# Substitutions in a minibinder against ADAMTS like 1

The starting design is a 78-residue helical minibinder against ADAMTS like 1. Its first helix crosses the target strand carrying Tyr53 and Leu55, while its second and fourth helices flank the largely hydrophobic target helix running from Trp6 to Leu18. All structures and binding outcomes here come from computation rather than measurement.

Target: MEGCRWTAAGTLLLASLLLSSRTARSEEDRDSLWDAWGSWSECSRTCGGGASYSLRRCLSSKTCEGRNIRYRTCSNVDCPPEAGDFRAQQCSAHNDVKYQGQFYEWLPVSNDPDNPCSLKCQARGAALVVELAPKVLDGTRCYTESLDMCISGLCQVRREALLCHFC

Starting binder: DNREVIEGIYHELKVFIFAFQNGDDEEYITMEDIEMLSEQLIIVLKNKKNRKMFLEIVKDDKDVREVVEAFIKEIDKQ

Here is the predicted structure of the unmutated complex.
């Protein structure tokens, strides 16, 4: 209702700002040709697990095969106890926004077997569970006792061989 | 504590801006993704404490700061 109007206006604003940053690519040979991968970004978090990305450009028309982004895990050290849970922080950011006309204190719903990388939150003191966002932020643990983390809304399984050489 | 959420949103903004600057957005950024990120921005920037923290965190990133300031202006219009 009121949230829908703000969401639409905000969506159009962000879309227009992003589109204004766009540059045209020169047309080249029809073979898909990627530029080299860029350097790894800073980690999205400083502790508790996060994601770093690397980007590359398609040097031909927009028909390069594969992806222009890749991820790795980073910051794989425990946070101080007072830092709290990252999923909980994402839920509590919604405390100041009305849901169906009321304010709630939102608590995380973890270990959702259907989609561990959506942001589901439960209102304190009520039986109300709501998906407040379709995806959690990158670096959110998939499960409370796992090192696997959500990246772009998908749970990325951490394999020891991959993590030891890329972290 | 909202700092880590703000830094997470900042991280995603950088990814979206880079993708659009290079013309590669249509492979993995949907209108739903844009809607989600815009909602996260509005939620955080409506709170004055979070707004101040966000501006401090992005003060040296011209591209992201422009987006954040535009959202603040739009929020304050109402």
């Amino acid at each position: 209702m009121e949230g829908c109007r703000w969401t639409a206006a905000g969506t159009l604003l962000l879309a227009s700002l992003l589109l204004s940053s766009r540059t045209a690519r020169s047309e080249e040979d029809r073979d898909s040709l990627w530029d080299a991968w860029g350097s790894w970004s800073e980690c999205s978090r400083t502790c508790g697990g996060g994601a770093s990305y690397s980007l590359r450009r398609c040097l031909s028309s927009k028909t390069c095969e594969g992806r222009n982004i890749r991820y790795r895990t980073c910051s794989n050290v425990d946070c101080p106890p007072e830092a709290g849970d990252f999923r909980a922080q994402q839920c509590s950011a919604h405390n100041d926004v009305k849901y169906q006309g009321q304010f709630y204190e939102w608590l995380p719903v973890s270990n959702d077997p259907d989609n561990p990388c959506s942001l589901k939150c439960q209102a304190r003191g009520a039986a109300l569970v709501v998906e407040l966002a379709p995806k959690v932020l990158d670096g959110t643990r998939c499960y409370t006792e796992s090192l696997d983390m959500c990246i772009s809304g998908l749970c990325q399984v951490r394999r020891e061989a991959l993590l030891c050489h890329f972290c | 504590d909202n700092r880590e959420v703000i830094e997470g949103i900042y991280h995603e903004l950088k990814v979206f801006i880079f993708a659009f600057q290079n013309g590669d957005d249509e492979e993995y950024i949907t209108m739903e993704d844009i809607e989600m990120l815009s909602e996260q921005l509005i939620i955080v920037l409506k709170n004055k404490k979070n707004r101040k923290m966000f501006l401090e965190i992005v003060k040296d990133d011209k591209d992201v700061r422009e987006v954040v300031e535009a959202f603040i202006k739009e929020i304050d219009k109402q």

Each trial modifies the incumbent, the best design so far.

## Trial 1: p.Asn2Asp, p.Glu4Lys, p.Met31Gly, p.Glu32Arg

Binder Glu4 forms a salt bridge with target Arg45 and rests on Phe86; the other three make only glancing contacts. The predicted effect on binding is unfavorable, and no reliable pose emerges. Lysine may repel target Arg45, though glycine could also destabilize helix 2.

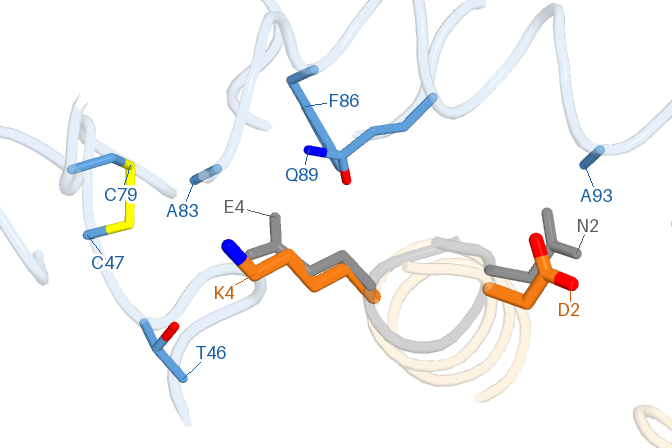
Substitutions p.Glu4Lys and p.Asn2Asp near target Phe86 and Gln89, with old side chains gray, new ones orange and target residues blue. Here and below, any dashes link polar atoms that lie close in one sampled model; the text counts only contacts that most of the models share.

## Trial 2: p.Glu4Asp, p.Phe20Ser

Binder Glu4 pairs with target Arg45, and binder Phe20 covers target Leu18 and Leu19. This variant is predicted to outperform the incumbent and replaces it. Aspartate keeps the salt bridge, while serine reaches only target Leu18. Two backbone hydrogen bonds also disappear, so the contacts don't explain the gain.

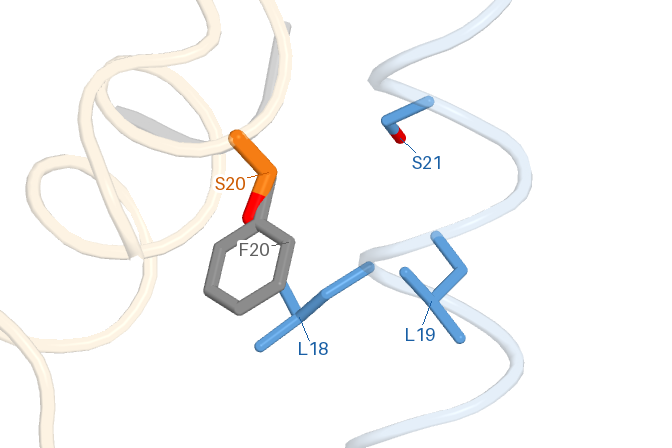
Substitution p.Phe20Ser beside target Leu18 and Leu19.

## Trial 3: p.Asp4Val, p.Ala19Thr

Binder Asp4 contacts target Arg45 and Phe86, while the alanine grazes target Asn68. With these substitutions, the binder is expected to bind far less strongly, and its placement is uncertain. Losing the acid is a plausible cause, but is not isolated.

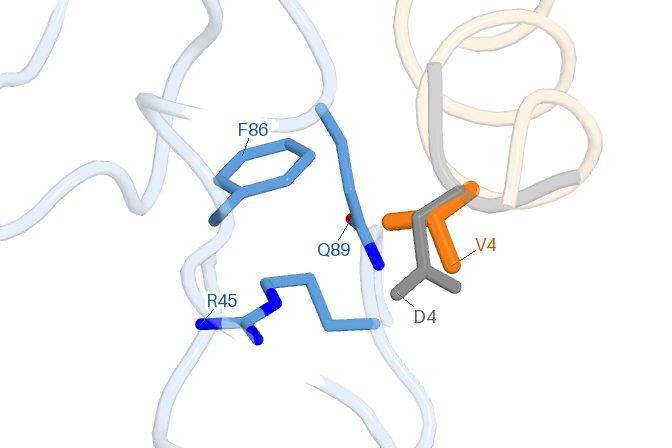
Substitution p.Asp4Val near target Arg45 and Phe86.

## Trial 4: p.Ile43Ser, p.Gln78Phe

Binder Ile43 sits against target Ala93, His94 and Val97, and the terminal glutamine against target Trp6. The modelled variant engages less tightly than the incumbent. Serine hardly reaches its patch and phenylalanine finds no stable partner, suggesting that lost packing is responsible.

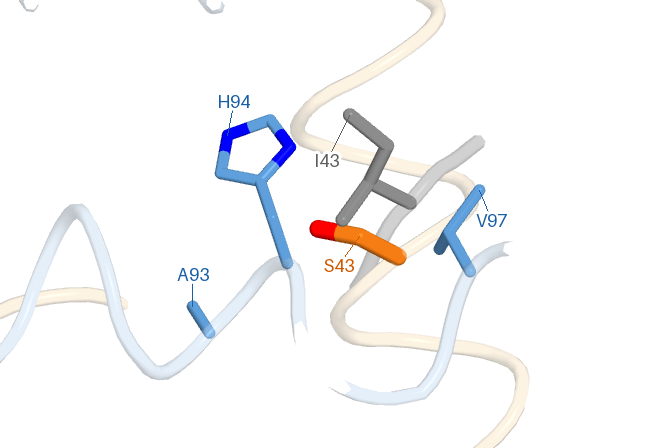
Substitution p.Ile43Ser facing target Ala93, His94 and Val97.

## Trial 5: p.Asp4Thr, p.Gln40Ile

Binder Asp4 pairs with target Arg45; the glutamine skims target Lys135 and Leu137. Predicted affinity turns out far lower, with no dependable pose. All three variants lacking an acid at binder position 4 fare worse, which implicates charge, although each carries other changes.

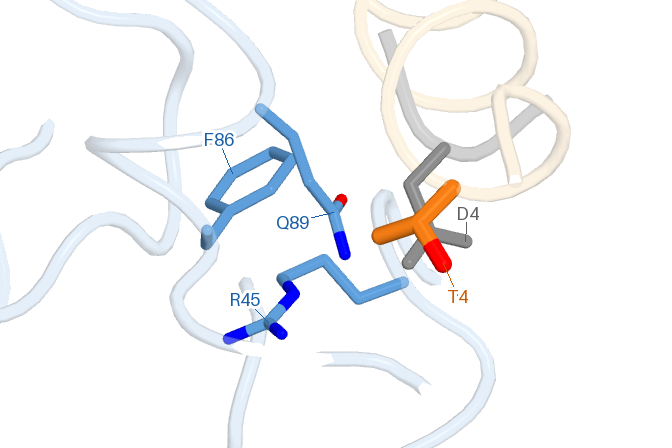
Substitution p.Asp4Thr near target Arg45 and Phe86.

## Trial 6: p.Asn22Ile, p.Gly23Gln, p.Ile34Met, p.Ile43Val

Binder Asn22 and Gly23 make little or no contact. Binder Ile34 meets target Thr11, Leu14, Ala15 and Leu18, and binder Ile43 covers the target's Val97 patch. The computed call is favorable, and all four carry forward.

Valine preserves that patch, methionine keeps only target Ala15, and the new isoleucine reaches target Asn68. Binder Tyr28 also gains contacts with target Ile69 and Tyr71. Better seating of this binder loop may help, but no single substitution can be credited.

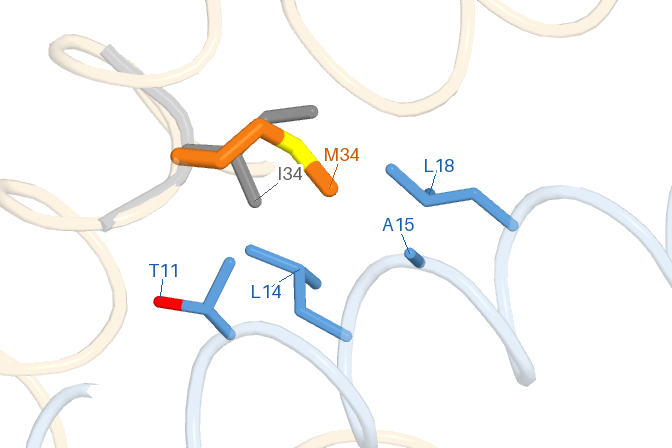
Substitution p.Ile34Met beside target Leu14, Ala15 and Leu18.

## Trial 7: p.His11Gln, p.Gln23Gly

Binder His11 lies against target Ser44 and Tyr53 and hydrogen-bonds to the Ala51 backbone; binder Gln23 brushes target Arg22. The variant is predicted to perform far worse than the incumbent and cannot be placed reliably. Since earlier incumbents tolerate Gly23, losing the histidine ring is the likelier cause.

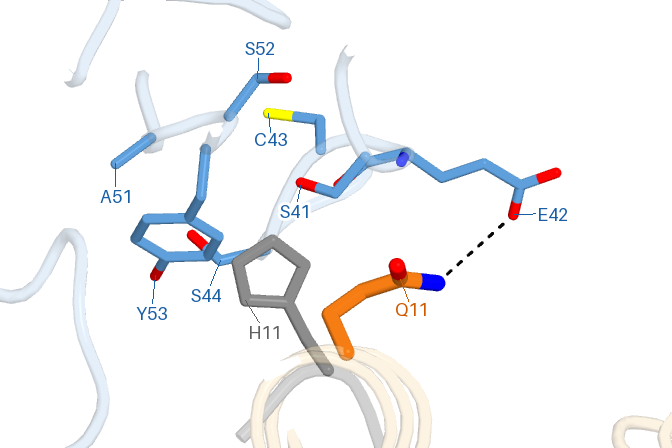
Substitution p.His11Gln among target Ser44, Ala51 and Tyr53.

## Trial 8: p.Ile9Val, p.Gln21Met, p.Met34Ile, p.Ile42Met

Binder Ile9 and Gln21 are peripheral, while Met34 and Ile42 touch target Ala15 and Trp6, respectively. The resulting binder is expected to bind less strongly. Its Val9 and Ile34 add packing, but its His11 loses the hydrogen bond to target Ala51, which may outweigh those gains.

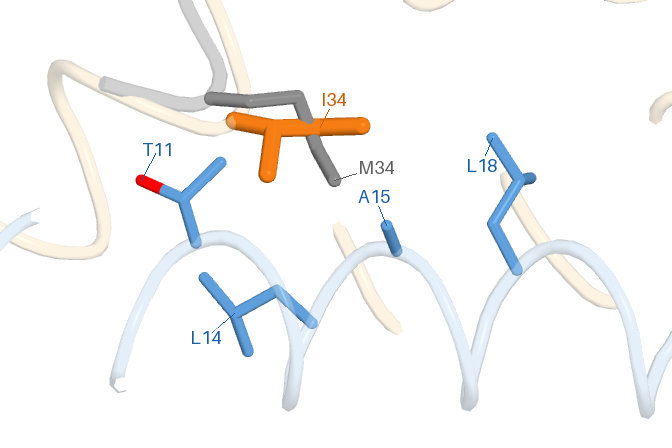
Substitution p.Met34Ile beside target Thr11, Leu14 and Ala15.

## Trial 9: p.Phe18Asp

Binder Phe18 leans on target Leu55. The variant is modelled to engage far more tightly and becomes the incumbent.

Aspartate hydrogen-bonds to target Tyr53, as does binder Lys14 through a backbone interaction, while binder Ile22 takes over target Leu55. A small acceptor probably suits this spot better than a bulky ring. The gain comes despite binder Asp4 losing its salt bridge, so that pairing is evidently dispensable here.

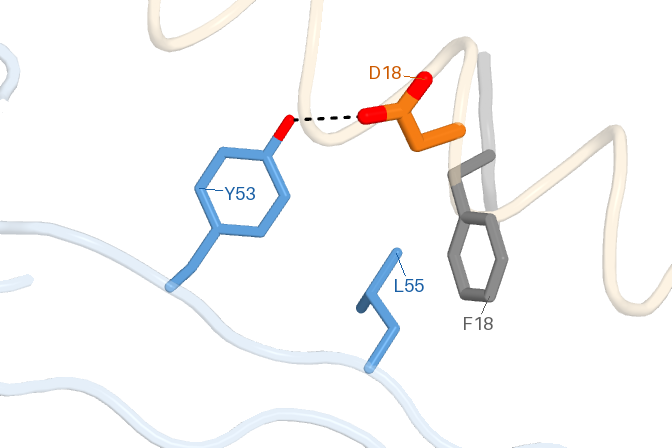
Substitution p.Phe18Asp beside target Tyr53 and Leu55.

## Trial 10: p.His11Arg, p.Gln21Lys, p.Ile22Asn, p.Tyr28Glu

In order, the old residues' target partners include Tyr53, Thr23, Leu55 and Trp34. Computed affinity is far lower, and the pose is unresolved. Arginine may fit the histidine site poorly, though removing isoleucine and tyrosine could contribute.

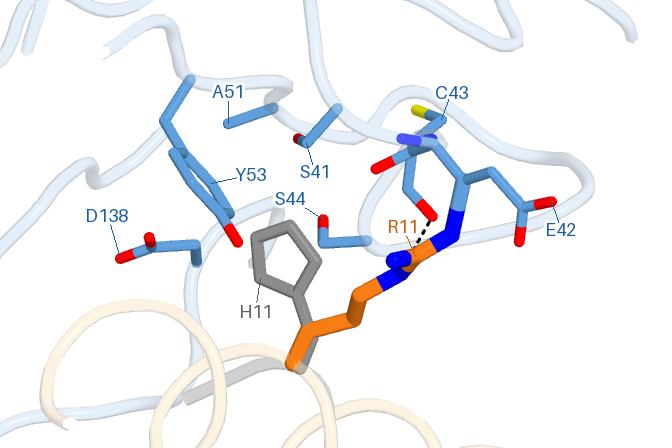
Substitution p.His11Arg among target Ser44, Ala51 and Tyr53.

## Trial 11: p.Gln23Trp, p.Tyr28Lys

Binder Gln23 contacts target Arg57 and Cys58, and the tyrosine rests on target Trp34 and Asn68. The predicted effect is neutral, so the incumbent stays. Tryptophan spreads over target Leu55, Asn68 and Ile69, perhaps offsetting the lysine's position near the like charge of target Arg22.

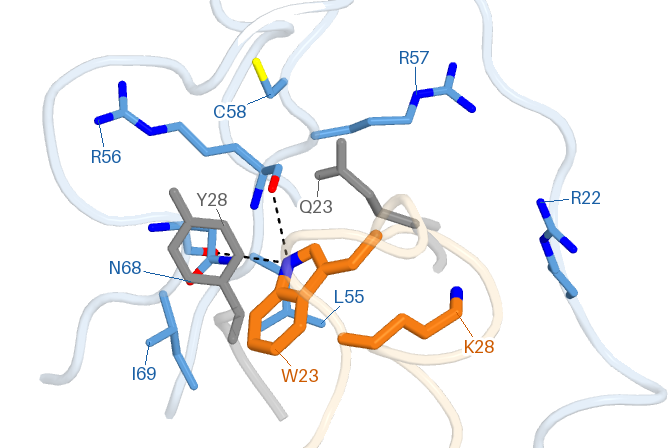
Substitutions p.Gln23Trp and p.Tyr28Lys around target Arg22, Leu55 and Asn68.

## Trial 12: p.Ala19Val, p.Phe71Trp

Binder Ala19 just reaches target Leu55; the phenylalanine covers target Gly10, Leu13 and Leu14. Predicted performance is on par with the incumbent, which is retained. Valine gains packing against target Leu55 while tryptophan gives up target Leu13, possibly an even trade.

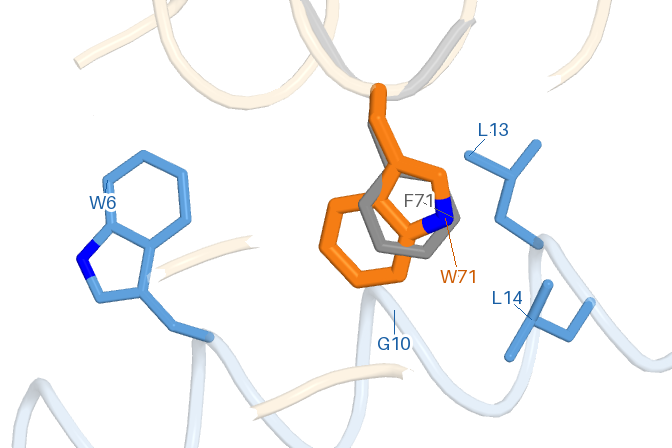
Substitution p.Phe71Trp facing target Gly10, Leu13 and Leu14.

## Trial 13: p.Tyr28Asn, p.Asp33Ser, p.Glu39Leu, p.Phe71Gln

The two binder rings touch the target around Trp34 and Leu14, while the two acids bond to target Lys135 and Thr7. The binder is expected to bind with about unchanged strength, and the set is not kept. Both ring positions lose contact, but the pose shifts and binder Glu12 pairs with target Lys135, which may compensate.

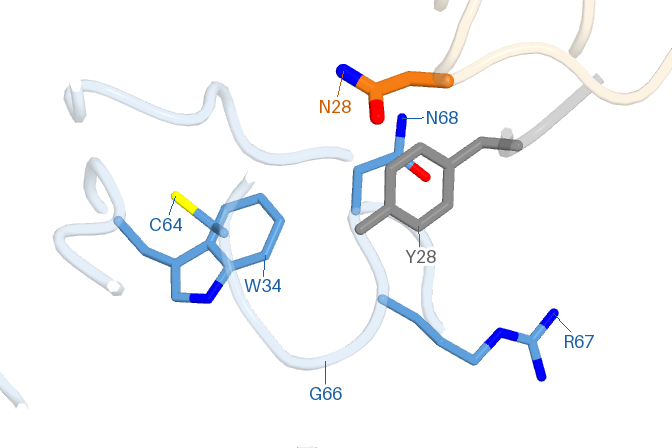
Substitution p.Tyr28Asn near target Trp34 and Asn68.

## Trial 14: p.Ile17Val, p.Asp18Tyr, p.Lys46Ser, p.Phe71Ile

Binder Asp18 hydrogen-bonds to target Tyr53; the others lie along the target helix bearing Trp6. The modelled variant engages less tightly than the incumbent. Both hydrogen bonds to target Tyr53 vanish, consistent with a ring being unsuitable at binder position 18. Reduced packing by binder Ser46 and Ile71 may also matter.

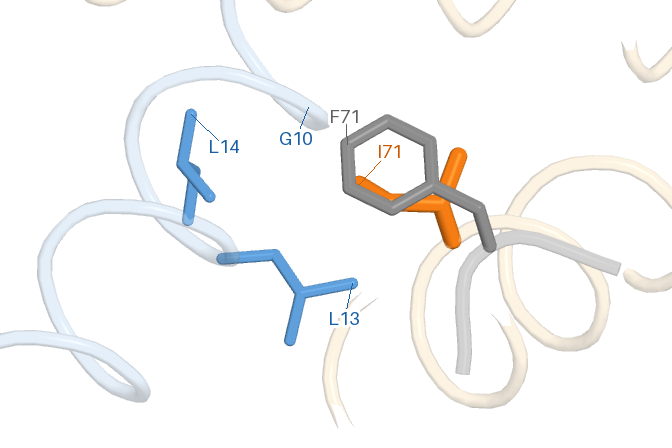
Substitution p.Phe71Ile facing target Gly10, Leu13 and Leu14.

## Trial 15: p.Val5Gln, p.Gln21Thr

Binder Val5 nestles among target Gln89, Gln90 and Leu137, and binder Gln21 has a backbone hydrogen bond with target Thr23. Predicted affinity falls sharply, leaving no trustworthy pose. Glutamine may be too long and polar for the valine site, although threonine could also disturb helix 1.

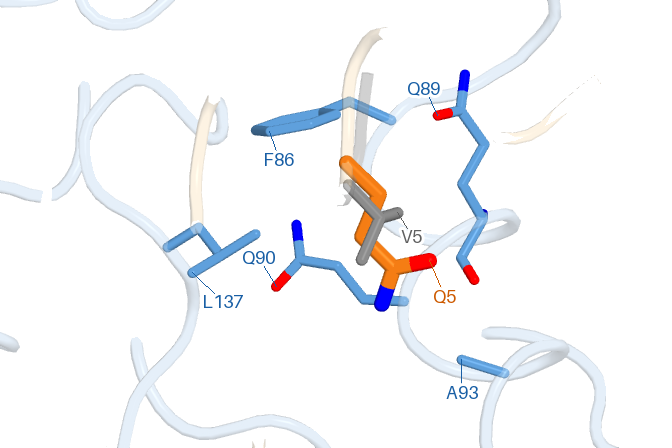
Substitution p.Val5Gln among target Gln89, Gln90 and Leu137.

## Trial 16: p.Leu37Val, p.Ser38Ala

Binder Leu37 touches target Leu14, and the serine hydrogen-bonds to the backbone of target Gly10 and Thr11. The computed call is neutral, and neither is kept. Both smaller residues still pack against the target, suggesting the hydroxyl adds little.

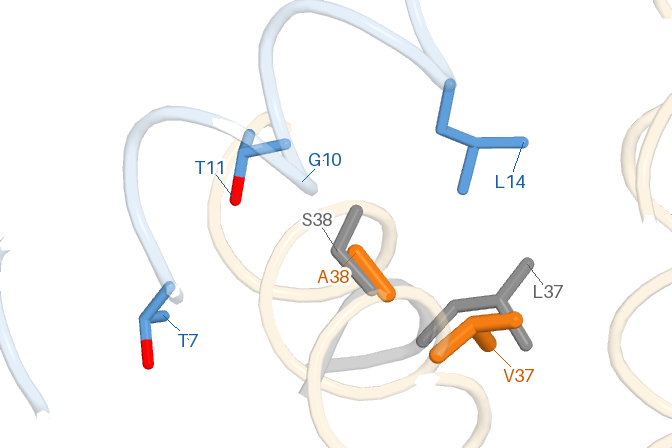
Substitutions p.Ser38Ala and p.Leu37Val along target Gly10, Thr11 and Leu14.

## Trial 17: p.Met34Ile

Binder Met34 rests on target Leu14 and Ala15. The variant is predicted to perform about as well as the incumbent, so methionine stays. Isoleucine additionally reaches target Thr11 and Leu18, yet either hydrophobic side chain appears sufficient.

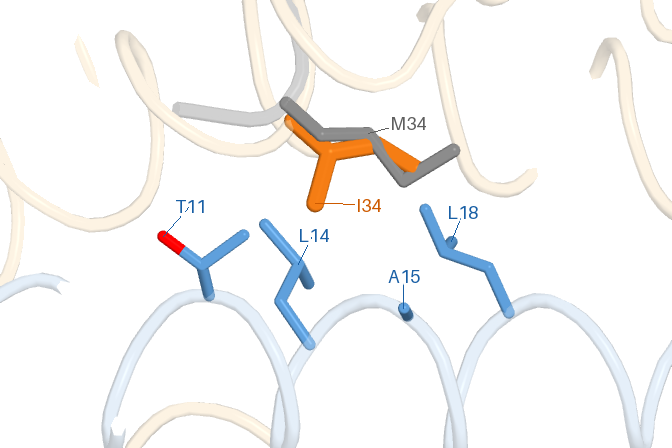
Substitution p.Met34Ile against target Thr11, Leu14, Ala15 and Leu18.

## Trial 18: p.Phe16Val, p.Ile22Met

Binder Phe16 meets target Leu18, and the isoleucine meets target Leu55 and Arg57. Expected binding strength is essentially unchanged, and the incumbent stands. Both replacements keep those partners, with methionine adding target Arg56, so exact shape seems secondary here.

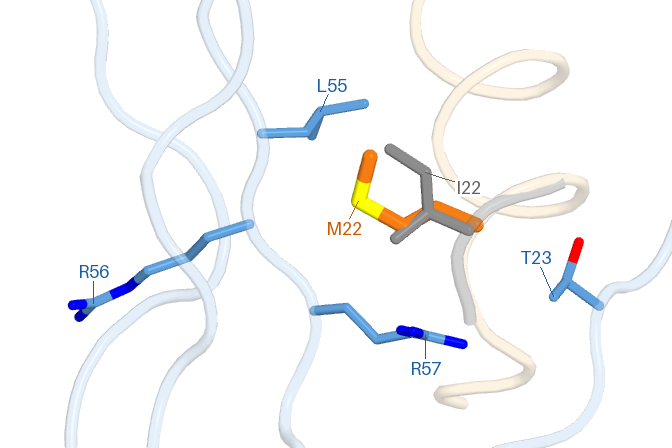
Substitution p.Ile22Met beside target Leu55, Arg56 and Arg57.

## The resulting design and what the target wants

The best design is the trial 9 variant, predicted to bind far better than the start. It carries p.Glu4Asp, p.Phe18Asp, p.Phe20Ser, p.Asn22Ile, p.Gly23Gln, p.Ile34Met and p.Ile43Val.

Final binder: DNRDVIEGIYHELKVFIDASQIQDDEEYITMEDMEMLSEQLIVVLKNKKNRKMFLEIVKDDKDVREVVEAFIKEIDKQ

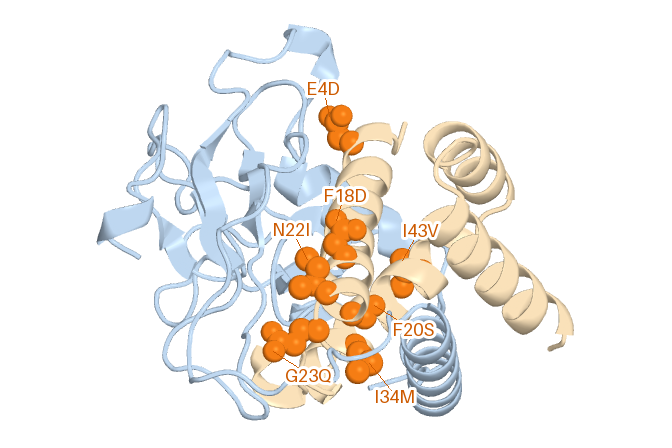
The final complex, with the target pale blue, the binder pale orange and side chains that differ from the start as orange spheres.

The predictions most clearly favor aspartate at binder position 18, a small hydrogen-bond acceptor facing target Tyr53. On the less direct evidence of combined substitutions, they also favor an acid at binder position 4, a compact hydrophobic residue at 5 and histidine at 11. Aliphatic side chains suit binder positions 22, 34 and 43, facing target Leu55, Ala15 and Val97, respectively.

Binder positions 16, 23, 28, 37, 38 and 71 appear more forgiving. The predictions argue against an aromatic ring at 18, a neutral or positive residue at 4, a polar side chain at 5 or 43, and replacing the binder's His11.